The surface covered by the starting binder had two main parts: a helical face, and the loops at and near the target's N-terminus. The target was an ADF-H domain-containing protein from red algae (Rhodophyta), and the binder a 64-residue minibinder.

Target sequence: MASGIAIADKCVEAYKALSKREYGSIILKINDDMSEVGVDKCMPPSAGDLETEWKNLVSGLPENGCRYIISDFSWKETPTVTKSKIIMILWSAEYAPVRHRTVYAASKESVATKMAVQKSIQAVELEDIAYLAIKRDVTK

Starting binder sequence: QDARILEVVPVPPRNLVFLAVEVDGRTHYVQFDLRRQAPPLARALRLAREGRGREFEELIRERQ

A model of the two together, with the target as the first chain:
């Protein structure tokens, strides 16, 4: 049960910083030999247009690769009320190497459990993680 | 035959094998620790190769 891919301590540290709103999103990557999940990028909290910043974040995802994204995803409930929810996204690009997609998918629950994130979403193309699609999923 | 193996990914430094197995259109992604779970891995591979999808799903459910 405790065996499996290693999750670097830096991932837990980045999540703690996210929970303190020192980051808005963190991106995790499994290393080349598939032995460990590490931190790829940490993104600052939103300071501007939520949808535009989300689009910029997702535009940097690998077209032929995989990542985990943990985000304090934010949206306007009303023009004056902003809400947020910490979510995890498995980005598993349709044309990523099958071995990469397999390892990320098999490790997803372990990562979500270690990071204490309850809401997870899988995405294979940009439309799956478009801002409005995510907003719809988290508010239903 | 309602099961087939899509991918086997060994990760020797971690003593892990990851499997992707399709059962009736549904893909299962599972992992096995070779130091502790070699017999269940062998059984999972045999069930998948023989197309025994229900038994494969029962096996991986037991290991969750």

The binder's strand residues E7, V9, F18, A20, Y29 and Q31 lay along the target helix between V98 and A106. Binder V11, R14, L16 and D33 reached the target's loops, including S3, G4, M34 and S35. All structures and effects on binding described here were computed, and none was measured. Each variant was compared with the parent sequence, the best design up to that point.

## Variant 1: Q31G

Binder Q31, in the third strand, hydrogen-bonded to the backbone of target A106. With Q31G in place, predicted binding was stronger, and the variant became the parent sequence. G31 formed a main-chain hydrogen bond with the backbone of target S3. Binder F18 gained target G4 and I5, L16 moved from G4 to I5, and R14 lost G4 and A6. Removing the side chain probably let the target's N-terminal segment settle against the strand.

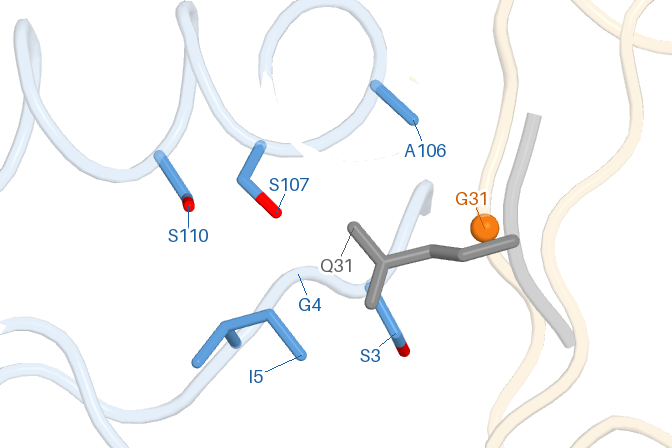
Q31G near target S3, G4, I5 and A106, with the old side chain gray, the new one orange and target residues blue. The close-ups each come from a single predicted structure, whose polar contacts are dashed; the text goes by what most predictions agree on, which may be fewer bonds.

## Variant 2: G31K/R63L

Binder G31 paired with the backbone of target S3, while R63, in the second helix, rested against target M1. The G31K/R63L substitutions compromised predicted affinity. The binder shifted, K31 lay against target G4 without the S3 bond, and L63 had no lasting contact. Lysine may have crowded the N-terminal segment, although the loss at position 63 could also have contributed.

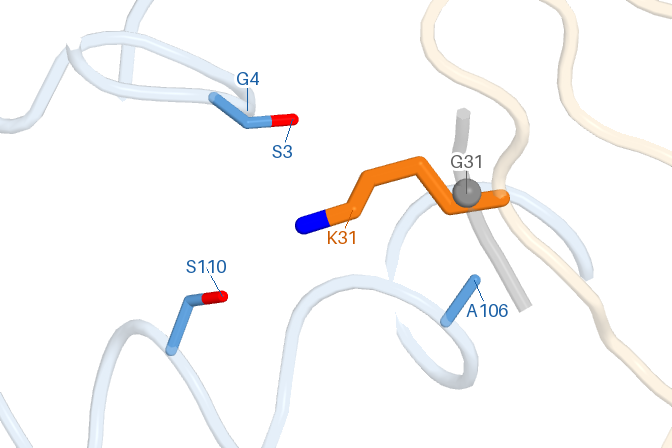
G31K beside target S3, G4, A106 and S110.

## Variant 3: G31K/A38G

Lysine again replaced the S3-bonded glycine, now with a change at binder A38, a first-helix residue without persistent target contact. For G31K/A38G, modelled binding worsened. K31 touched target G4 and hydrogen-bonded to S110, but the pose shifted and the backbone bond to S3 disappeared. The recurring pattern cast suspicion on lysine, though glycine might also have loosened the helix.

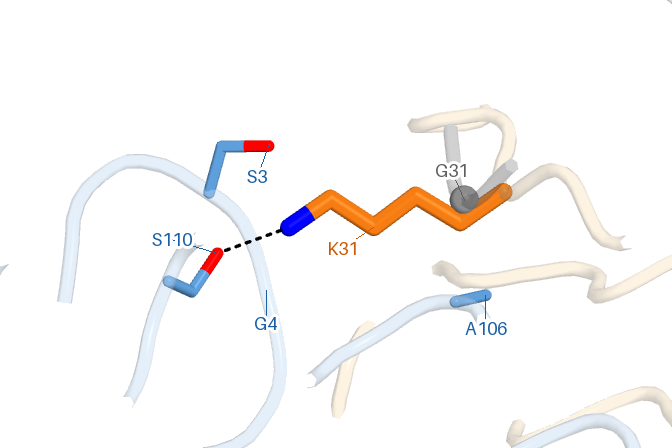
G31K with target S3, G4, A106 and S110.

## Variant 4: R14Q/R63M

Binder R14, in a loop, touched target S35 and hydrogen-bonded to its backbone, and R63 contacted target M1. Introducing R14Q/R63M raised predicted affinity, and both substitutions were carried forward. Q14 stayed against S35 without the hydrogen bond. M63 nestled against target M1 and A2 and made backbone hydrogen bonds with both. Closer pairing with the N-terminus was a plausible explanation, but neither substitution was tested alone.

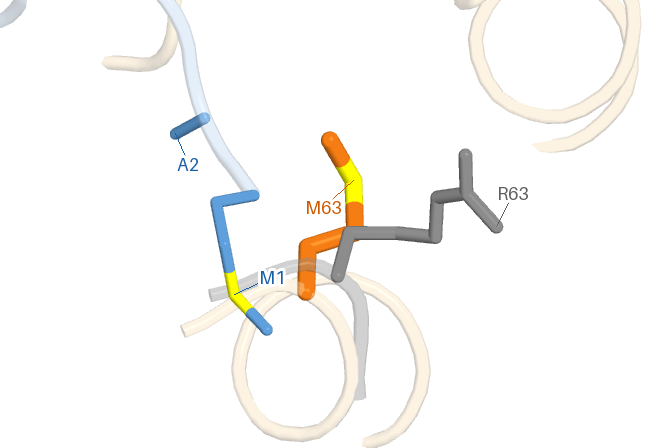
R63M next to target M1 and A2.

## Variant 5: L47Y

Binder L47, in the first helix, had no sustained contact with the target. The computation for L47Y gave essentially unaltered binding, and the parent sequence was retained. Tyrosine also stayed clear of the target, consistent with a position outside the interface that could accommodate a larger ring.

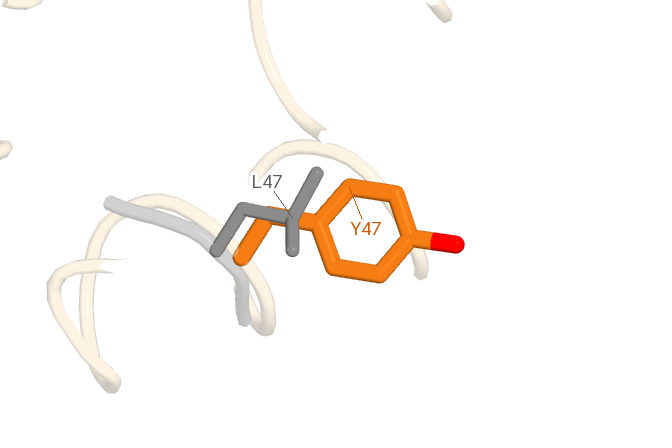
L47Y, with no target residue close enough to be drawn.

## Variant 6: F18L/Q64Y

Binder F18, in the second strand, lay against target G4, I5, V103 and A106, whereas the terminal Q64 only grazed M1 and E109. Per the model, binding after F18L/Q64Y moved sharply downward. No reliable binding arrangement emerged. Leucine may have been too small to span the helix and N-terminal segment as the ring had, though an effect of Y64 could not be excluded.

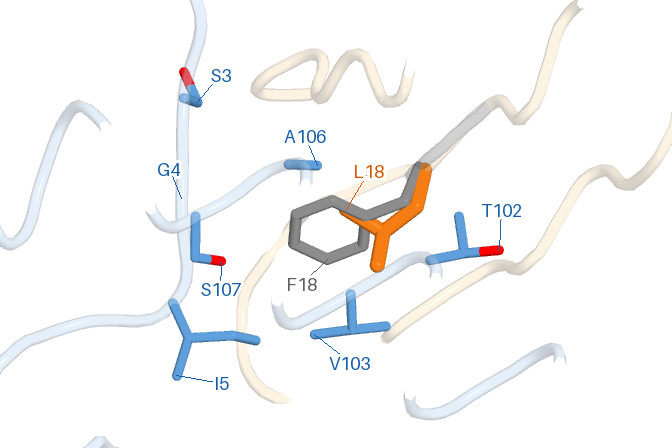
F18L laid onto the parent's pose, among target G4, I5, V103 and A106.

## Variant 7: V9E/M63L

Binder V9, in the first strand, sat against target R99, T102 and V103, and M63 held M1 and A2. With V9E/M63L in place, predicted binding was far weaker. The binder could not be placed with confidence. Despite the nearby arginine, glutamate probably brought charge into a largely nonpolar contact. L63 had allowed a defined pose in variant 2, making E9 the likelier cause.

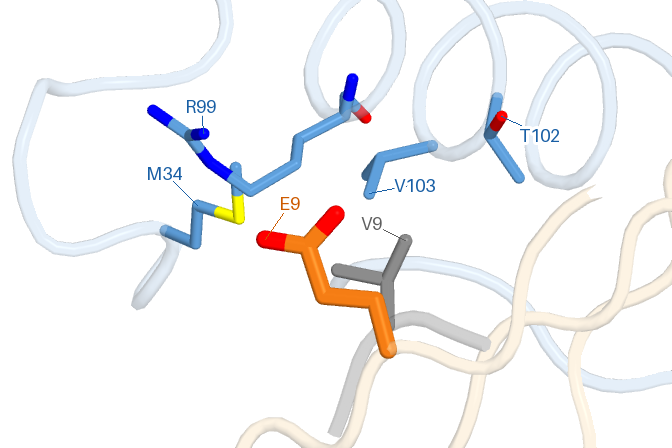
V9E superimposed on the parent's pose, near target M34, R99, T102 and V103.

## Variant 8: P13T/P39E

Neither binder P13, in a loop, nor P39, in the first helix, made steady contact with the target. The P13T/P39E pair boosted predicted affinity and entered the parent sequence. The new residues also stayed off the target, so contacts did not explain the gain. Replacing prolines may have eased the binder's backbone geometry.

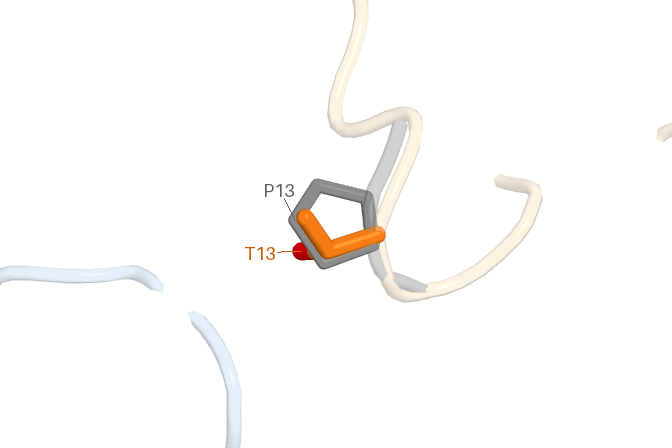
P13T, with no target residue near enough to show.

## Variant 9: L19E/Y29W

Binder L19, in the second strand, only brushed target T102, while Y29, in the third, covered T102, A105 and A106. In the case of L19E/Y29W, computed binding worsened greatly. The prediction yielded no dependable pose. Since strand side chains alternate in direction, L19 probably faced the binder's core, where charge would be costly. Tryptophan might also have been too bulky against the target helix.

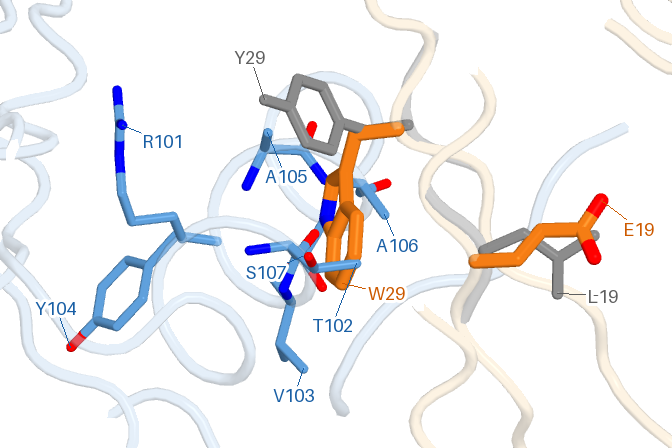
Y29W and L19E laid onto the parent's pose, beside target T102, A105 and A106.

## Variant 10: P10M/M63G

Binder P10, in the first strand, had no stable target contact, and M63 both touched and hydrogen-bonded to target M1 and A2. Introducing P10M/M63G kept predicted affinity about level, and the parent sequence stood. M10 skimmed target R99, while G63 preserved the backbone bond to M1. The side chain at 63 thus seemed dispensable, unless M10 compensated for its loss.

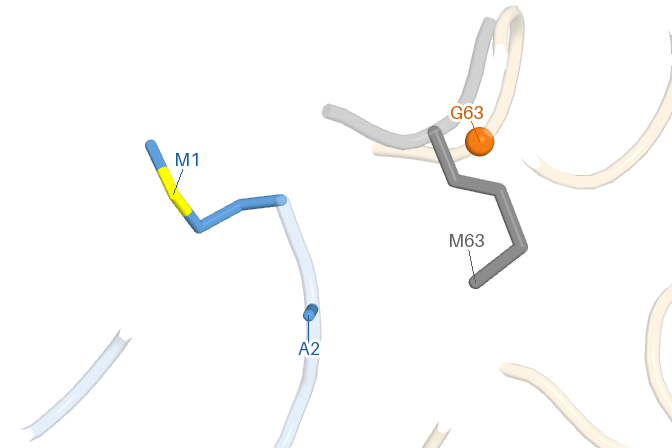
M63G beside target M1 and A2.

## Variant 11: L19R

Binder L19, with its marginal contact to target T102, was next changed alone. Much weaker binding was computed for L19R. No trustworthy complex was obtained. So slight a contact could hardly account for the loss, suggesting that leucine supported the sheet from within and that a charged replacement disturbed it.

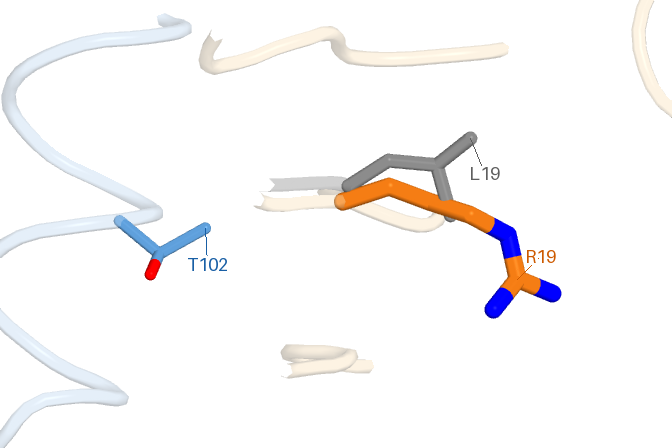
L19R superimposed on the parent's pose, near target T102.

## Variant 12: V11S

Binder V11, in the first strand, leaned on target M34. According to the model, binding after V11S fell steeply. Serine only grazed target D33 and M34, and a new contact between binder V9 and M34 did not make up the difference. The methionine apparently needed a nonpolar partner larger than serine.

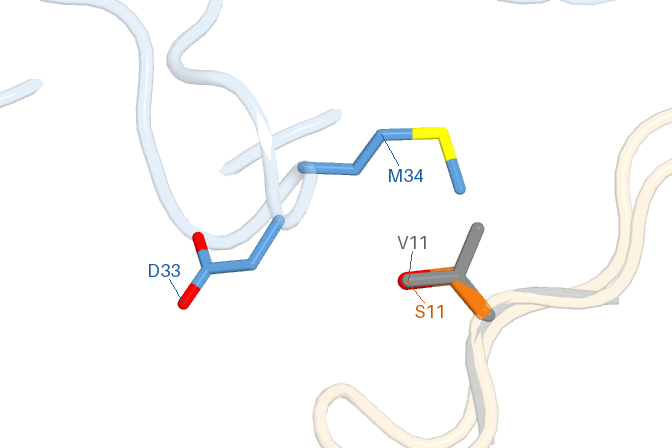
V11S next to target D33 and M34.

## Variant 13: A20Q/Y29W

Binder A20, in the second strand, lightly touched target T102, and Y29 lay across T102, A105 and A106. With A20Q/Y29W in place, expected binding was far weaker. The binder's position was left uncertain. Both substitutions added bulk near T102 and may have held the sheet off the helix. Tryptophan had now featured in two large losses, but never alone.

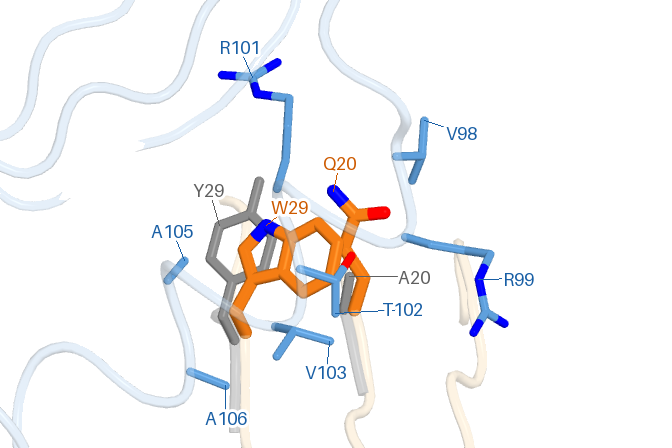
Y29W and A20Q laid onto the parent's pose, facing target T102, A105 and A106.

## Variant 14: T13P/G31R

Binder T13 had no regular target contact, and G31 was backbone-bonded to target S3. The T13P/G31R substitutions severely compromised predicted affinity. R31 touched target G4 and hydrogen-bonded to S110 and the S3 backbone, but binder F18 lost G4 and R36 lost its bond to S3. As with lysine, a long side chain seemed to disturb the surrounding fit. Restoring proline may also have undone part of an earlier gain.

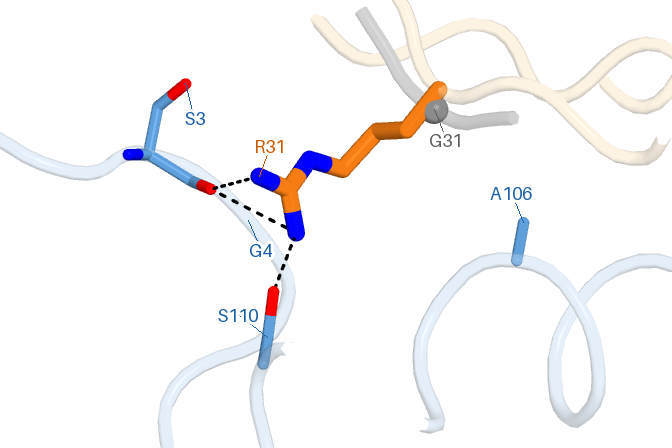
G31R among target S3, G4, A106 and S110.

## Variant 15: Q14F/F32Y

Binder Q14 rested on target S35, and F32, in the third strand, made glancing contact with S3. For Q14F/F32Y, modelled binding worsened. F14 reached both target M34 and S35, while Y32 remained marginal to S3, so the contacts offered no clear explanation. The added hydroxyl at 32 might have been unwelcome within the binder's fold.

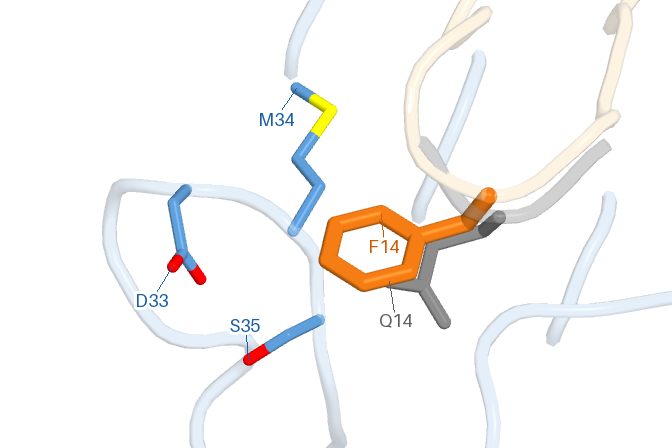
Q14F near target D33, M34 and S35.

## Variant 16: D2N/L47Y

Binder D2, in the N-terminal loop, and L47 both lacked lasting target contacts. Introducing D2N/L47Y raised predicted affinity, and this variant became the parent sequence. Neither new residue engaged the target, leaving the gain unexplained by contacts. L47Y alone had been neutral in an earlier parent, which hinted at D2N or at the combination.

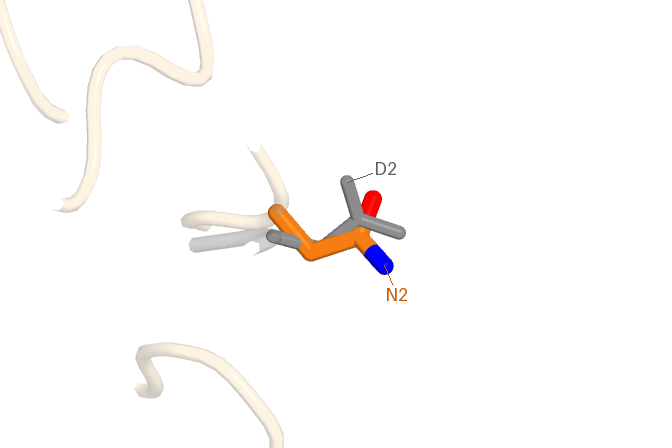
D2N, with no target residue within drawing range.

## Variant 17: F18L/L19Y

Binder F18 bridged target G4, I5, V103 and A106, while L19 scarcely met T102. The calculation for F18L/L19Y gave far weaker binding. No convincing pose was found. Both positions had figured in earlier losses, and either a smaller side chain at the interface or a bulkier one toward the core could have been responsible.

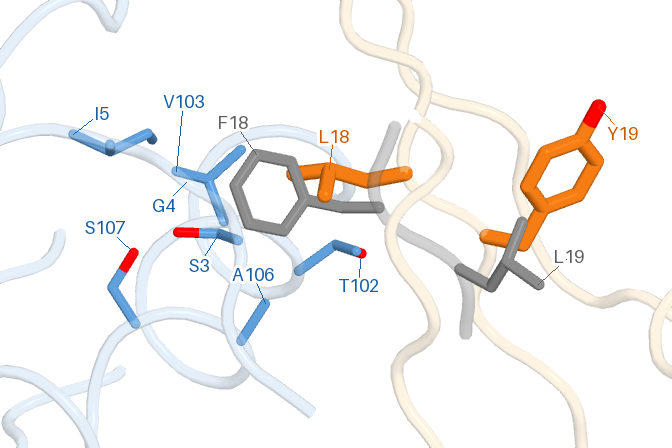
F18L and L19Y near target G4, I5, T102, V103 and A106.

## Variant 18: V9H/V11I

Binder V9 contacted target R99, T102 and V103, and V11 contacted M34. Per the model, binding after V9H/V11I dropped sharply. H9 kept only R99, whereas I11 still met M34. Like glutamate, the larger and more polar histidine probably fitted the helix poorly, though isoleucine's share was not isolated.

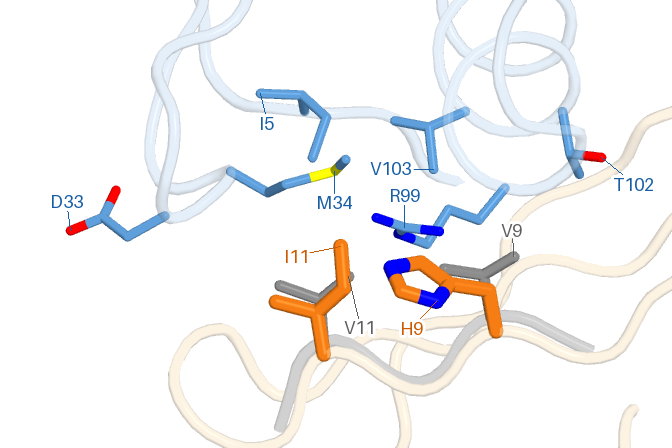
V9H and V11I facing target M34, R99, T102 and V103.

## What the target favored

The best design came from variant 16. It carried D2N, P13T, R14Q, Q31G, P39E, L47Y and R63M, and was predicted to bind far better than the start, with a confidently modelled interface.

Final binder sequence: QNARILEVVPVPTQNLVFLAVEVDGRTHYVGFDLRRQAEPLARALRYAREGRGREFEELIREMQ

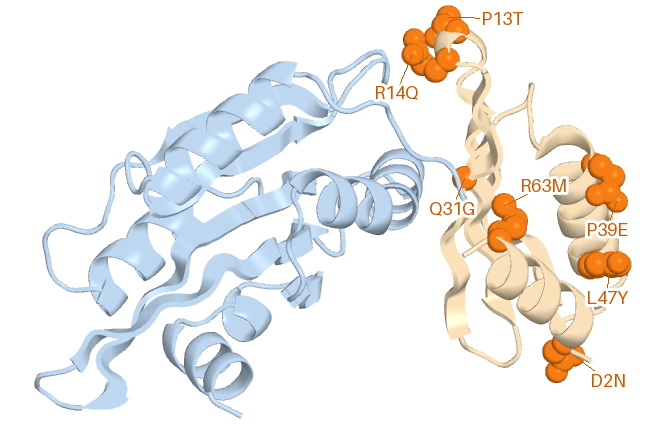
The final complex, with the target pale blue, the binder pale orange and side chains that differ from the start as orange spheres.

The predictions favored a close-fitting, largely nonpolar sheet. On the binder, this meant compact valines at 9, against target R99, T102 and V103, and at 11, against M34. It also meant phenylalanine at 18, between the helix and target G4 and I5, and tyrosine at 29, over T102, A105 and A106.

At the target's N-terminus, the predictions favored backbone pairing: glycine at binder 31 with S3, and residue 63 with M1 and A2, where methionine served but did not appear essential. Binder D33, R36 and Q37 added hydrogen bonds to S3, and Q14 covered S35.

The clearest changes to avoid were serine at binder 11 and arginine at 19, where leucine probably supported the fold. Evidence from paired substitutions also argued against long basic side chains at 31, polar ones at 9, leucine at 18 and added bulk at 20 or 29.